Side-chain preferences of a nanobody directed at a Moraxella diphosphokinase

The surface covered by the binder consists of a short helix, the strand that follows it and an adjoining loop, where hydrophobic side chains lie among polar groups and exposed backbone. It belongs to 2-amino-4-hydroxy-6-hydroxymethyldihydropteridine diphosphokinase from Moraxella, an enzyme of folate biosynthesis. The binder is a nanobody of 113 residues, numbered sequentially along its chain rather than by an antibody scheme. All structures and effects on binding described here are computed predictions, not laboratory measurements.

Target sequence: MTDGQVERLVIALGSNHQADTAFACALHKLNELGEIQLSQVVMGRDFTGRSQRVYHNACAYIVLTKSMQYTDIEQLLKQIERDCGRNPAKKCAEYDYEVAMDLDILAVFADDKWQMNPARLPLKSHDLSGVKEVAGFLLA

Starting nanobody: QVQLQESGGGLVQPGGSLRLSCAASGTISGSYLLGWYRQAPGKERELVASILKGGTTFYAESVEGRFTISRDNVKNTLYLQMNSLKPEDTAMYYCRDFNRNSWGQGTQVTVSS

The two are predicted to dock like this:
């Protein structure tokens, strides 16, 4: 990713365990960083077949109040995942996998340009509608 | 686009109460996240309360226990009940629909003796 100061970002939110609580927690904490535009939340089954739980997915476009280094954002998102996730451990059976709160950086705006996160390409199907909704210019 | 209009602001004494309303020109039943922001003079706008479609709420620490957010999807209205008001609650209050990226014009709340 970039060494520049990130001014805006697009993230993916995902949860298959107590998703309303996890989303509310995560969105509140993310809103402390800047202004958020949120996509509709979509629900679906785990495409990997590893869980019978329903996933909740959305994307958020965030304008940071103060620009930040990319690595600081990564660290902060990890902390939010921990704070808003109820289950950090392996309480799940191998075929009943819990995802309490996932926050993934899809793209950042730094150095006067948008930059896609190569670790998240190609975009997952459950993120496409959310990205189209809040950051459709990235799909061109 | 949905238009939002706040009302219910005014001048109130410390310890008093106000109920803010935010009327939407269209349906809010499909909006996942709604919230109330405030902006005091010389400060940045801050989120004070939010509510999910399912009813889960979150509050800034400065207002928790004193403010209550609610939504009425039939009337397409978002509310903020503000109790035990303090001078530091003085601000312009805005409602927001996070999904439609819509803001209201604001309603002034002034807490002064």
């Amino acid at each position: 990713m970039t060494d520049g100061q990130v001014e805006r970002l697009v993230i993916a939110l995902g949860s298959n365990h107590q998703a309303d609580t996890a989303f509310a927690c995560a969105l509140h904490k993310l809103n402390e960083l800047g202004e958020i535009q949120l996509s509709q939340v979509v629900m679906g089954r785990d495409f990997t077949g590893r869980s019978q739980r329903v996933y909740h997915n959305a994307c958020a476009y965030i304008v940071l109040t103060k620009s930040m280094q990319y690595t600081d954002i990564e660290q902060l998102l990890k902390q939010i995942e921990r704070d808003c996730g109820r289950n950090p451990a392996k309480k799940c059976a191998e075929y009943d996998y819990e995802v309490a709160m996932d926050l993934d950086i899809l793209a950042v705006f730094a150095d006067d340009k948008w930059q896609m996160n190569p670790a998240r390409l190609p975009l997952k199907s459950h993120d496409l509608s959310g990205v189209k909704e809040v950051a459709g210019f990235l799909l061109a | 686009q949905v238009q939002l209009q706040e009302s219910g602001g005014g001048l109130v004494q410390p310890g008093g109460s106000l109920r803010l309303s935010c009327a939407a020109s269209g349906t809010i039943s499909g909006s996942y996240l709604l919230g109330w922001y405030r902006q005091a003079p010389g400060k940045e706008r801050e989120l004070v309360a939010s509510i999910l479609k399912g009813g889960t709420t979150f509050y800034a620490e400065s207002v928790e226990g004193r403010f209550t957010i609610s939504r009425d999807n039939v009337k397409n209205t978002l509310y903020l009940q503000m109790n035990s008001l303090k001078p530091e609650d003085t601000a312009m209050y805005y409602c927001r629909d996070f999904n439609r990226n819509s803001w209201g014009q604001g309603t002034q709340v002034t807490v002064s003796s």

In the starting model, the nanobody's CDR2 rests on the target helix around Ala24, its CDR3 runs along the strand from Ile36 to Leu38, and its CDR1 touches both. Each trial alters the template, meaning the best design so far. Substitutions always refer to the nanobody.

The first trial combines F98L and N101S in CDR3, and scores about level with the template. Phe98 packs against the target's Ile36 and forms a backbone-to-backbone hydrogen bond with Leu38, whereas Leu98 only grazes these residues. Ser101 keeps the contact that Asn101 makes with the target's Gln37 and adds a hydrogen bond to the Leu38 backbone. Losses and gains may cancel, and the template is unchanged.

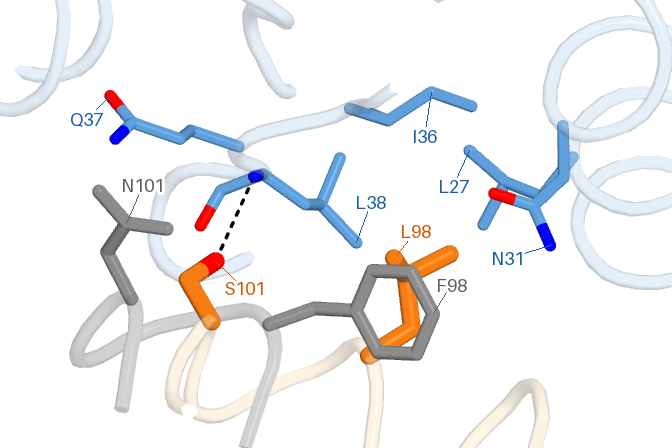
F98L and N101S near the target's Ile36, Gln37 and Leu38, with old side chains in gray, new ones in orange and target residues in blue. Only one of the repeated predictions is pictured each time, with dashes for its possible hydrogen bonds; the discussion ignores those that don't recur across predictions.

With F98Y, predicted affinity is essentially unchanged. Tyrosine preserves the backbone bond to the target's Leu38 and trades packing on Ile36 for packing and a hydrogen bond with Asn31. Either aromatic ring seems acceptable, and Phe98 stays.

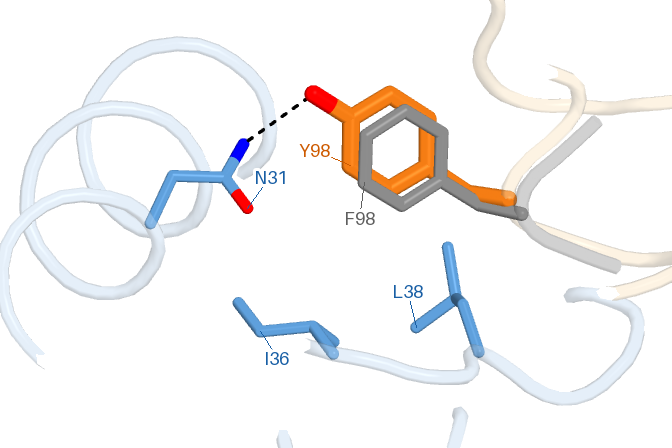
F98Y beside the target's Asn31, Ile36 and Leu38.

Y32F, in CDR1, is expected to be a weaker binder. Tyr32 lays its ring against the target's Phe23, Leu38 and Val41 and hydrogen-bonds to Asp20. Phenylalanine lacks the hydroxyl needed for that bond, which may explain the decline, although the variant cannot be placed reliably enough to inspect its contacts.

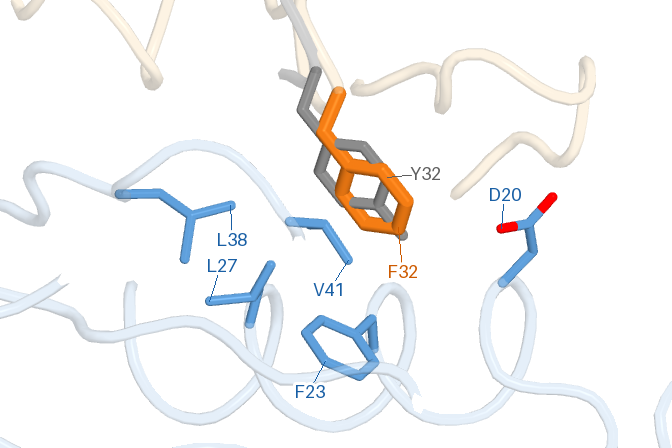
Y32F among the target's Asp20, Phe23, Leu38 and Val41.

F98L on its own scores below the template. Its placement is uncertain, so the loss of aromatic packing on the target's Ile36 is only a plausible cause. Since the same substitution was neutral alongside N101S, the serine may have compensated in the first trial.

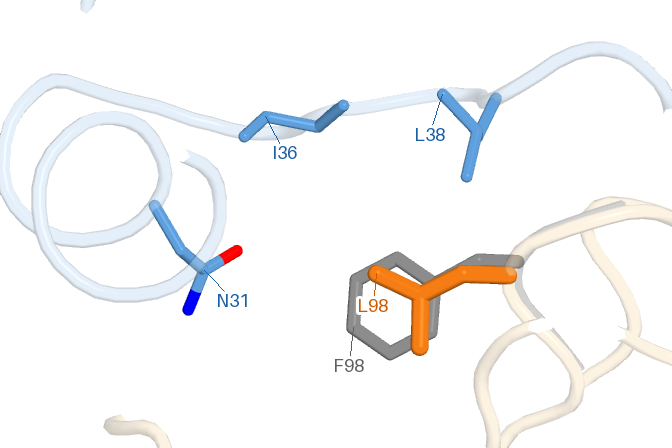
F98L with the target's Asn31, Ile36 and Leu38.

Predicted affinity is higher with F58V in CDR2. Phe58 lies across the target's Ala24, Cys25 and His28, and valine keeps Ala24 and His28 while giving up Cys25. A compact side chain may fit this face of the helix more comfortably than a ring. This variant becomes the template.

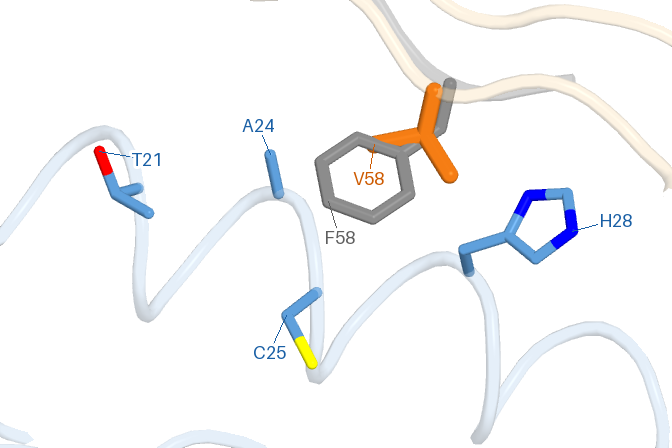
F58V facing the target's Ala24, Cys25 and His28.

L52V, also in CDR2, scores far above the new template. Leucine and valine both pack on the target's Asp20 and Ala24, and the only addition is that the nanobody's Tyr32 now packs on Asp20 too. The shorter side chain may let the loops settle against the helix, but the contacts hardly account for so large a gain. Val52 is carried forward.

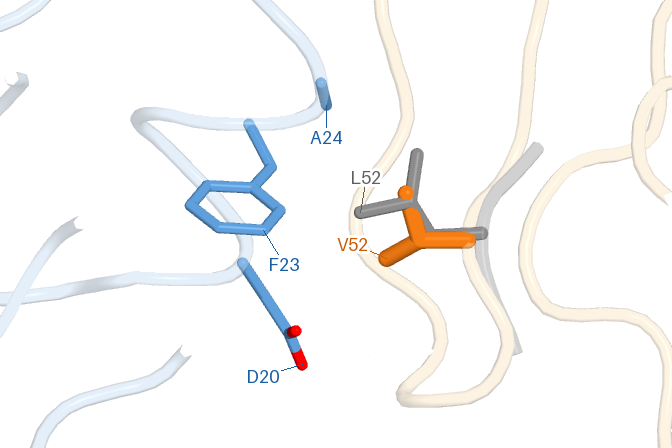
L52V next to the target's Asp20, Phe23 and Ala24.

Repeated on this template, Y32F again gives a lower predicted affinity. Phenylalanine packs on the target's Phe23, Leu27, Leu38 and Val41 but loses both the hydrogen bond and the packing with Asp20, while the nanobody's Leu33 parts from Leu38. Hydrophobic contact apparently cannot replace the bond made by the hydroxyl.

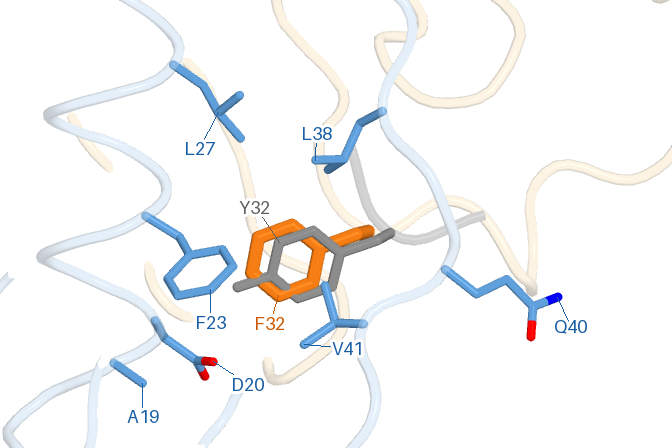
Y32F with the target's Asp20, Phe23, Leu27, Leu38 and Val41.

The N101H variant is expected to bind more weakly. Histidine retains the asparagine's contact with the target's Gln37, reaches Glu35 and hydrogen-bonds to the Ile36 backbone. The nanobody's Leu33 again loses Leu38, so the bulkier residue may gain its contacts at the expense of the fit elsewhere.

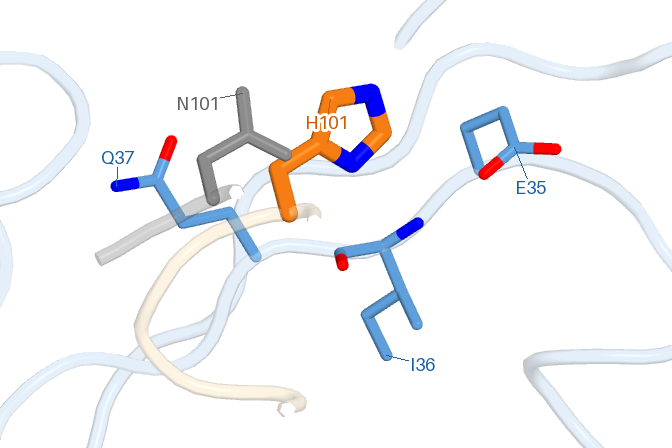
N101H alongside the target's Glu35, Ile36 and Gln37.

Together, Y32R and the CDR2 substitution Y59R score far below the template. Arg32 forms a salt bridge with the target's Asp20 and a hydrogen bond with its His56, but abandons Phe23 and Val41. Position 59 only brushes the target's His28 with either side chain. The nanobody shifts, its Gly30 loses a backbone bond to Gln40, its Leu33 leaves Leu27 and Leu38, and its Glu44 approaches the like-charged Glu35. The salt bridge seems a poor exchange, though the two substitutions cannot be separated.

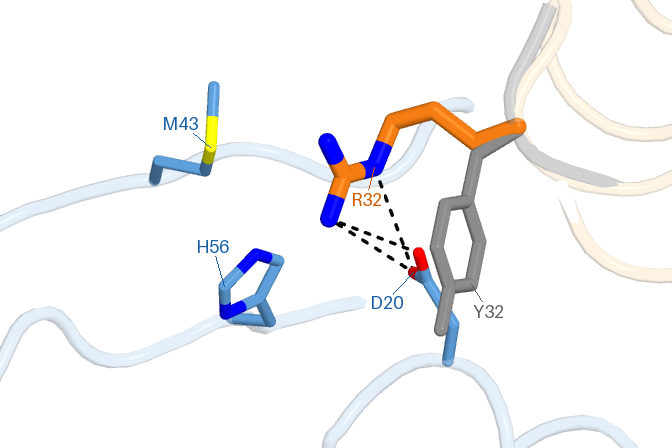
Y32R near the target's Asp20, Met43 and His56, with the old binder laid onto the new pose.

Predicted affinity is much lower for S50H with V52K, both in CDR2. In the template, Ser50 scarcely reaches the target's His28, and Val52 sits against Asp20 and Ala24. The variant has no dependable modelled position. Either larger side chain could crowd the helix, even though lysine might in principle pair with Asp20.

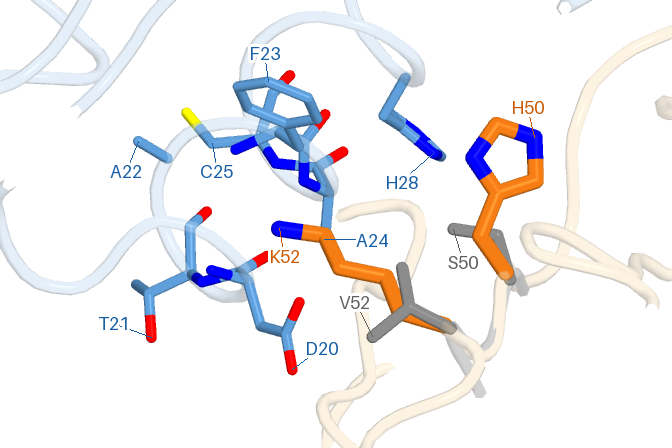
V52K and S50H by the target's Asp20, Ala24 and His28, with the variant laid onto the earlier design's pose.

S50V is expected to be a much weaker binder. A faint contact with the target's His28 gives way to an equally faint one with Ala24, which does not explain the drop. Serine may matter for the shape of the nanobody itself, or there may be little room here.

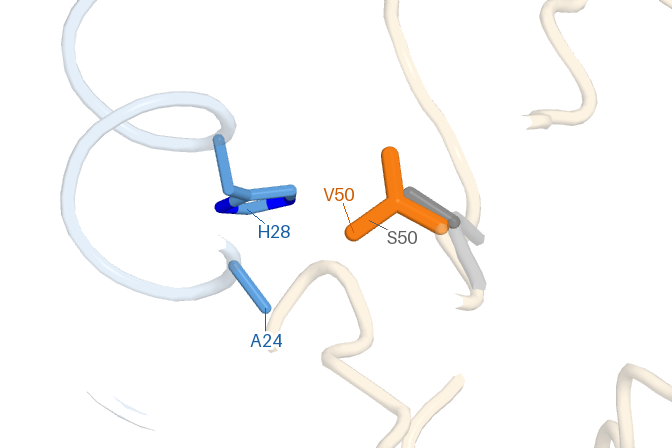
S50V opposite the target's Ala24 and His28.

V52M also scores far below the template. Methionine keeps valine's contacts with the target's Asp20 and Ala24 and extends to Phe23, but the nanobody's Gly30 loses its bond to Gln40 and Tyr32 no longer packs on Asp20. Taken with the leucine and lysine variants, this suggests that a long side chain at position 52 interferes with the seating of CDR1.

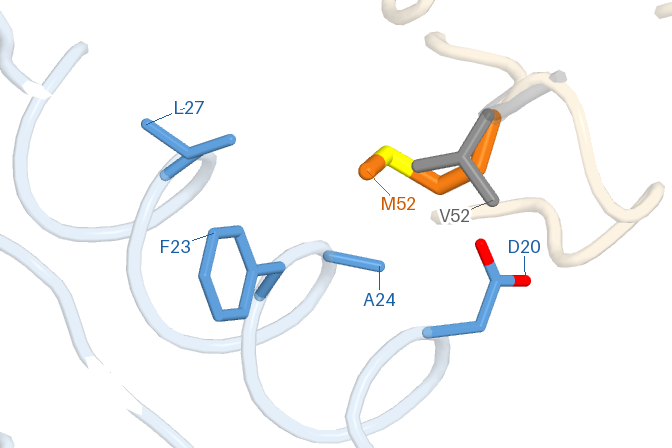
V52M against the target's Asp20, Phe23, Ala24 and Leu27.

Pairing Y32H with F98W makes predicted affinity much lower. The substitutions alter the residue that links the target's Asp20 to Phe23 and Val41, and the one whose backbone pairs with Leu38. Histidine may be too short or tryptophan too bulky, but without a trustworthy model of the complex neither can be singled out.

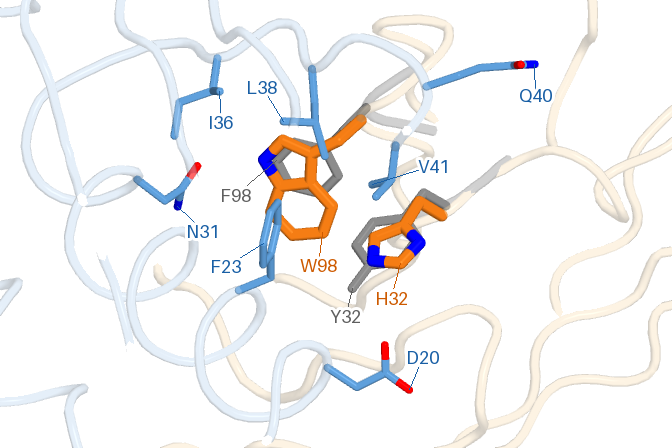
Y32H and F98W with the target's Asp20, Phe23, Asn31, Ile36, Leu38 and Val41.

G54H in CDR2 and N99L in CDR3 together yield a design expected to bind far more weakly. His54 hydrogen-bonds to the target's Asp20, which glycine hardly reached. Leu99 packs on the target's Ser39 and Gln40, but its side chain cannot reproduce the hydrogen bonds of Asn99 to the Leu38 and Ser39 backbone. Other contacts rearrange, with the nanobody's Val52 leaving Ala24. The lost backbone bonds are a likely cost, although replacing a loop glycine may also contribute.

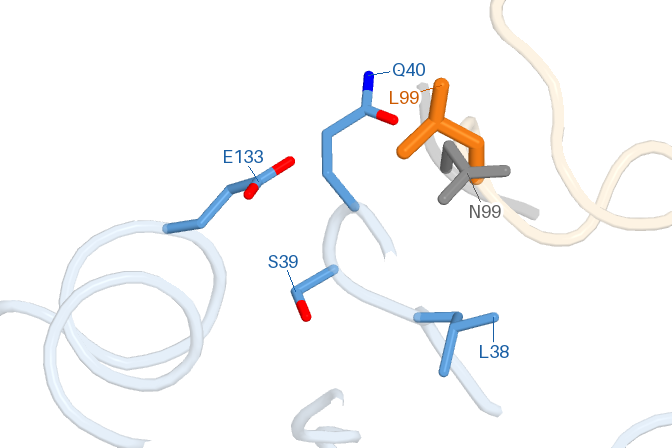
N99L near the target's Leu38, Ser39 and Gln40.

The combination of L33Y in CDR1 and T56V in CDR2 scores above the template. Tyr33 keeps leucine's packing on the target's Leu27 and Leu38 and adds a hydrogen bond to Asn31. Thr56 packs only on the target's Asp20, while the similarly sized but nonpolar Val56 also covers Thr21 and Ala24. The nanobody's Phe98 regains contact with Ile36. Either substitution could be responsible, and both enter the template.

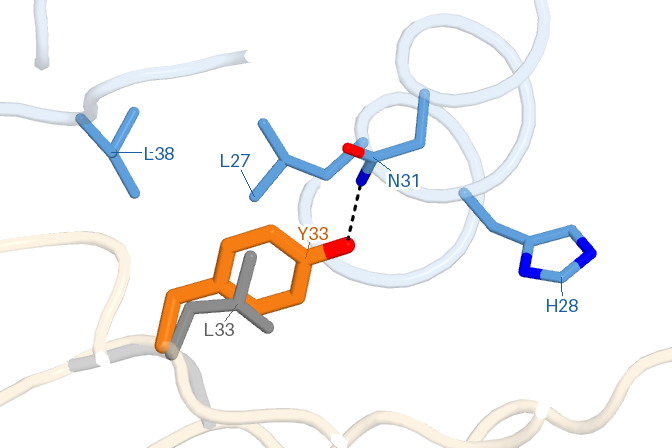
L33Y among the target's Leu27, His28, Asn31 and Leu38.

R96H, in CDR3, leaves predicted affinity about the same. Arg96 forms a salt bridge with the target's Glu35 and a hydrogen bond to the Ile36 backbone, whereas histidine only skims Ile36. The nanobody's Trp103 loses its bond to Glu35, but its Arg45 takes up a salt bridge there and Asn99 gains a backbone bond to Gln37, perhaps offsetting the losses. Arg96 is retained.

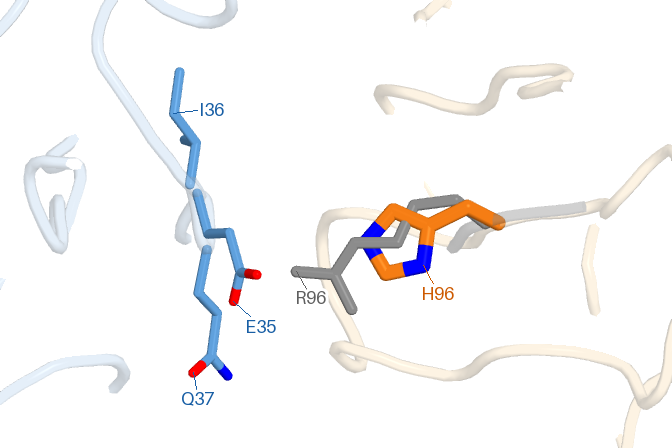
R96H beside the target's Glu35, Ile36 and Gln37.

The best design overall carries L33Y, L52V, T56V and F58V. It scores far above the starting nanobody, and its interface is predicted with confidence.

Final nanobody: QVQLQESGGGLVQPGGSLRLSCAASGTISGSYYLGWYRQAPGKERELVASIVKGGVTVYAESVEGRFTISRDNVKNTLYLQMNSLKPEDTAMYYCRDFNRNSWGQGTQVTVSS

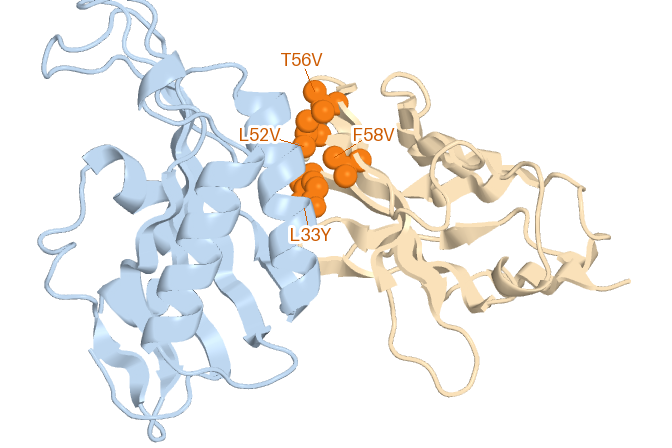
The whole final complex, with the target in pale blue, the binder in pale orange and the side chains that differ from the start as orange spheres.

Against the target helix around Ala24, the predictions favor compact, nonpolar side chains: valine at nanobody positions 52 and 58, and possibly at 56. They favor tyrosine at 32, which joins hydrophobic packing to a hydrogen bond with the target's Asp20. Tyrosine at 33 plays a similar double role at Leu27, Leu38 and Asn31, although it was tried only together with Val56. Along the target strand, the preferred arrangement is phenylalanine or tyrosine at 98 and asparagine at 99, both bonding to exposed backbone, while Arg96 appears replaceable.

The predictions argue against long side chains at 52, larger replacements for Ser50, histidine at 101 and loss of the Tyr32 hydroxyl. An added hydrogen bond or salt bridge is not expected to help when it disturbs the way CDR1 rests on the target.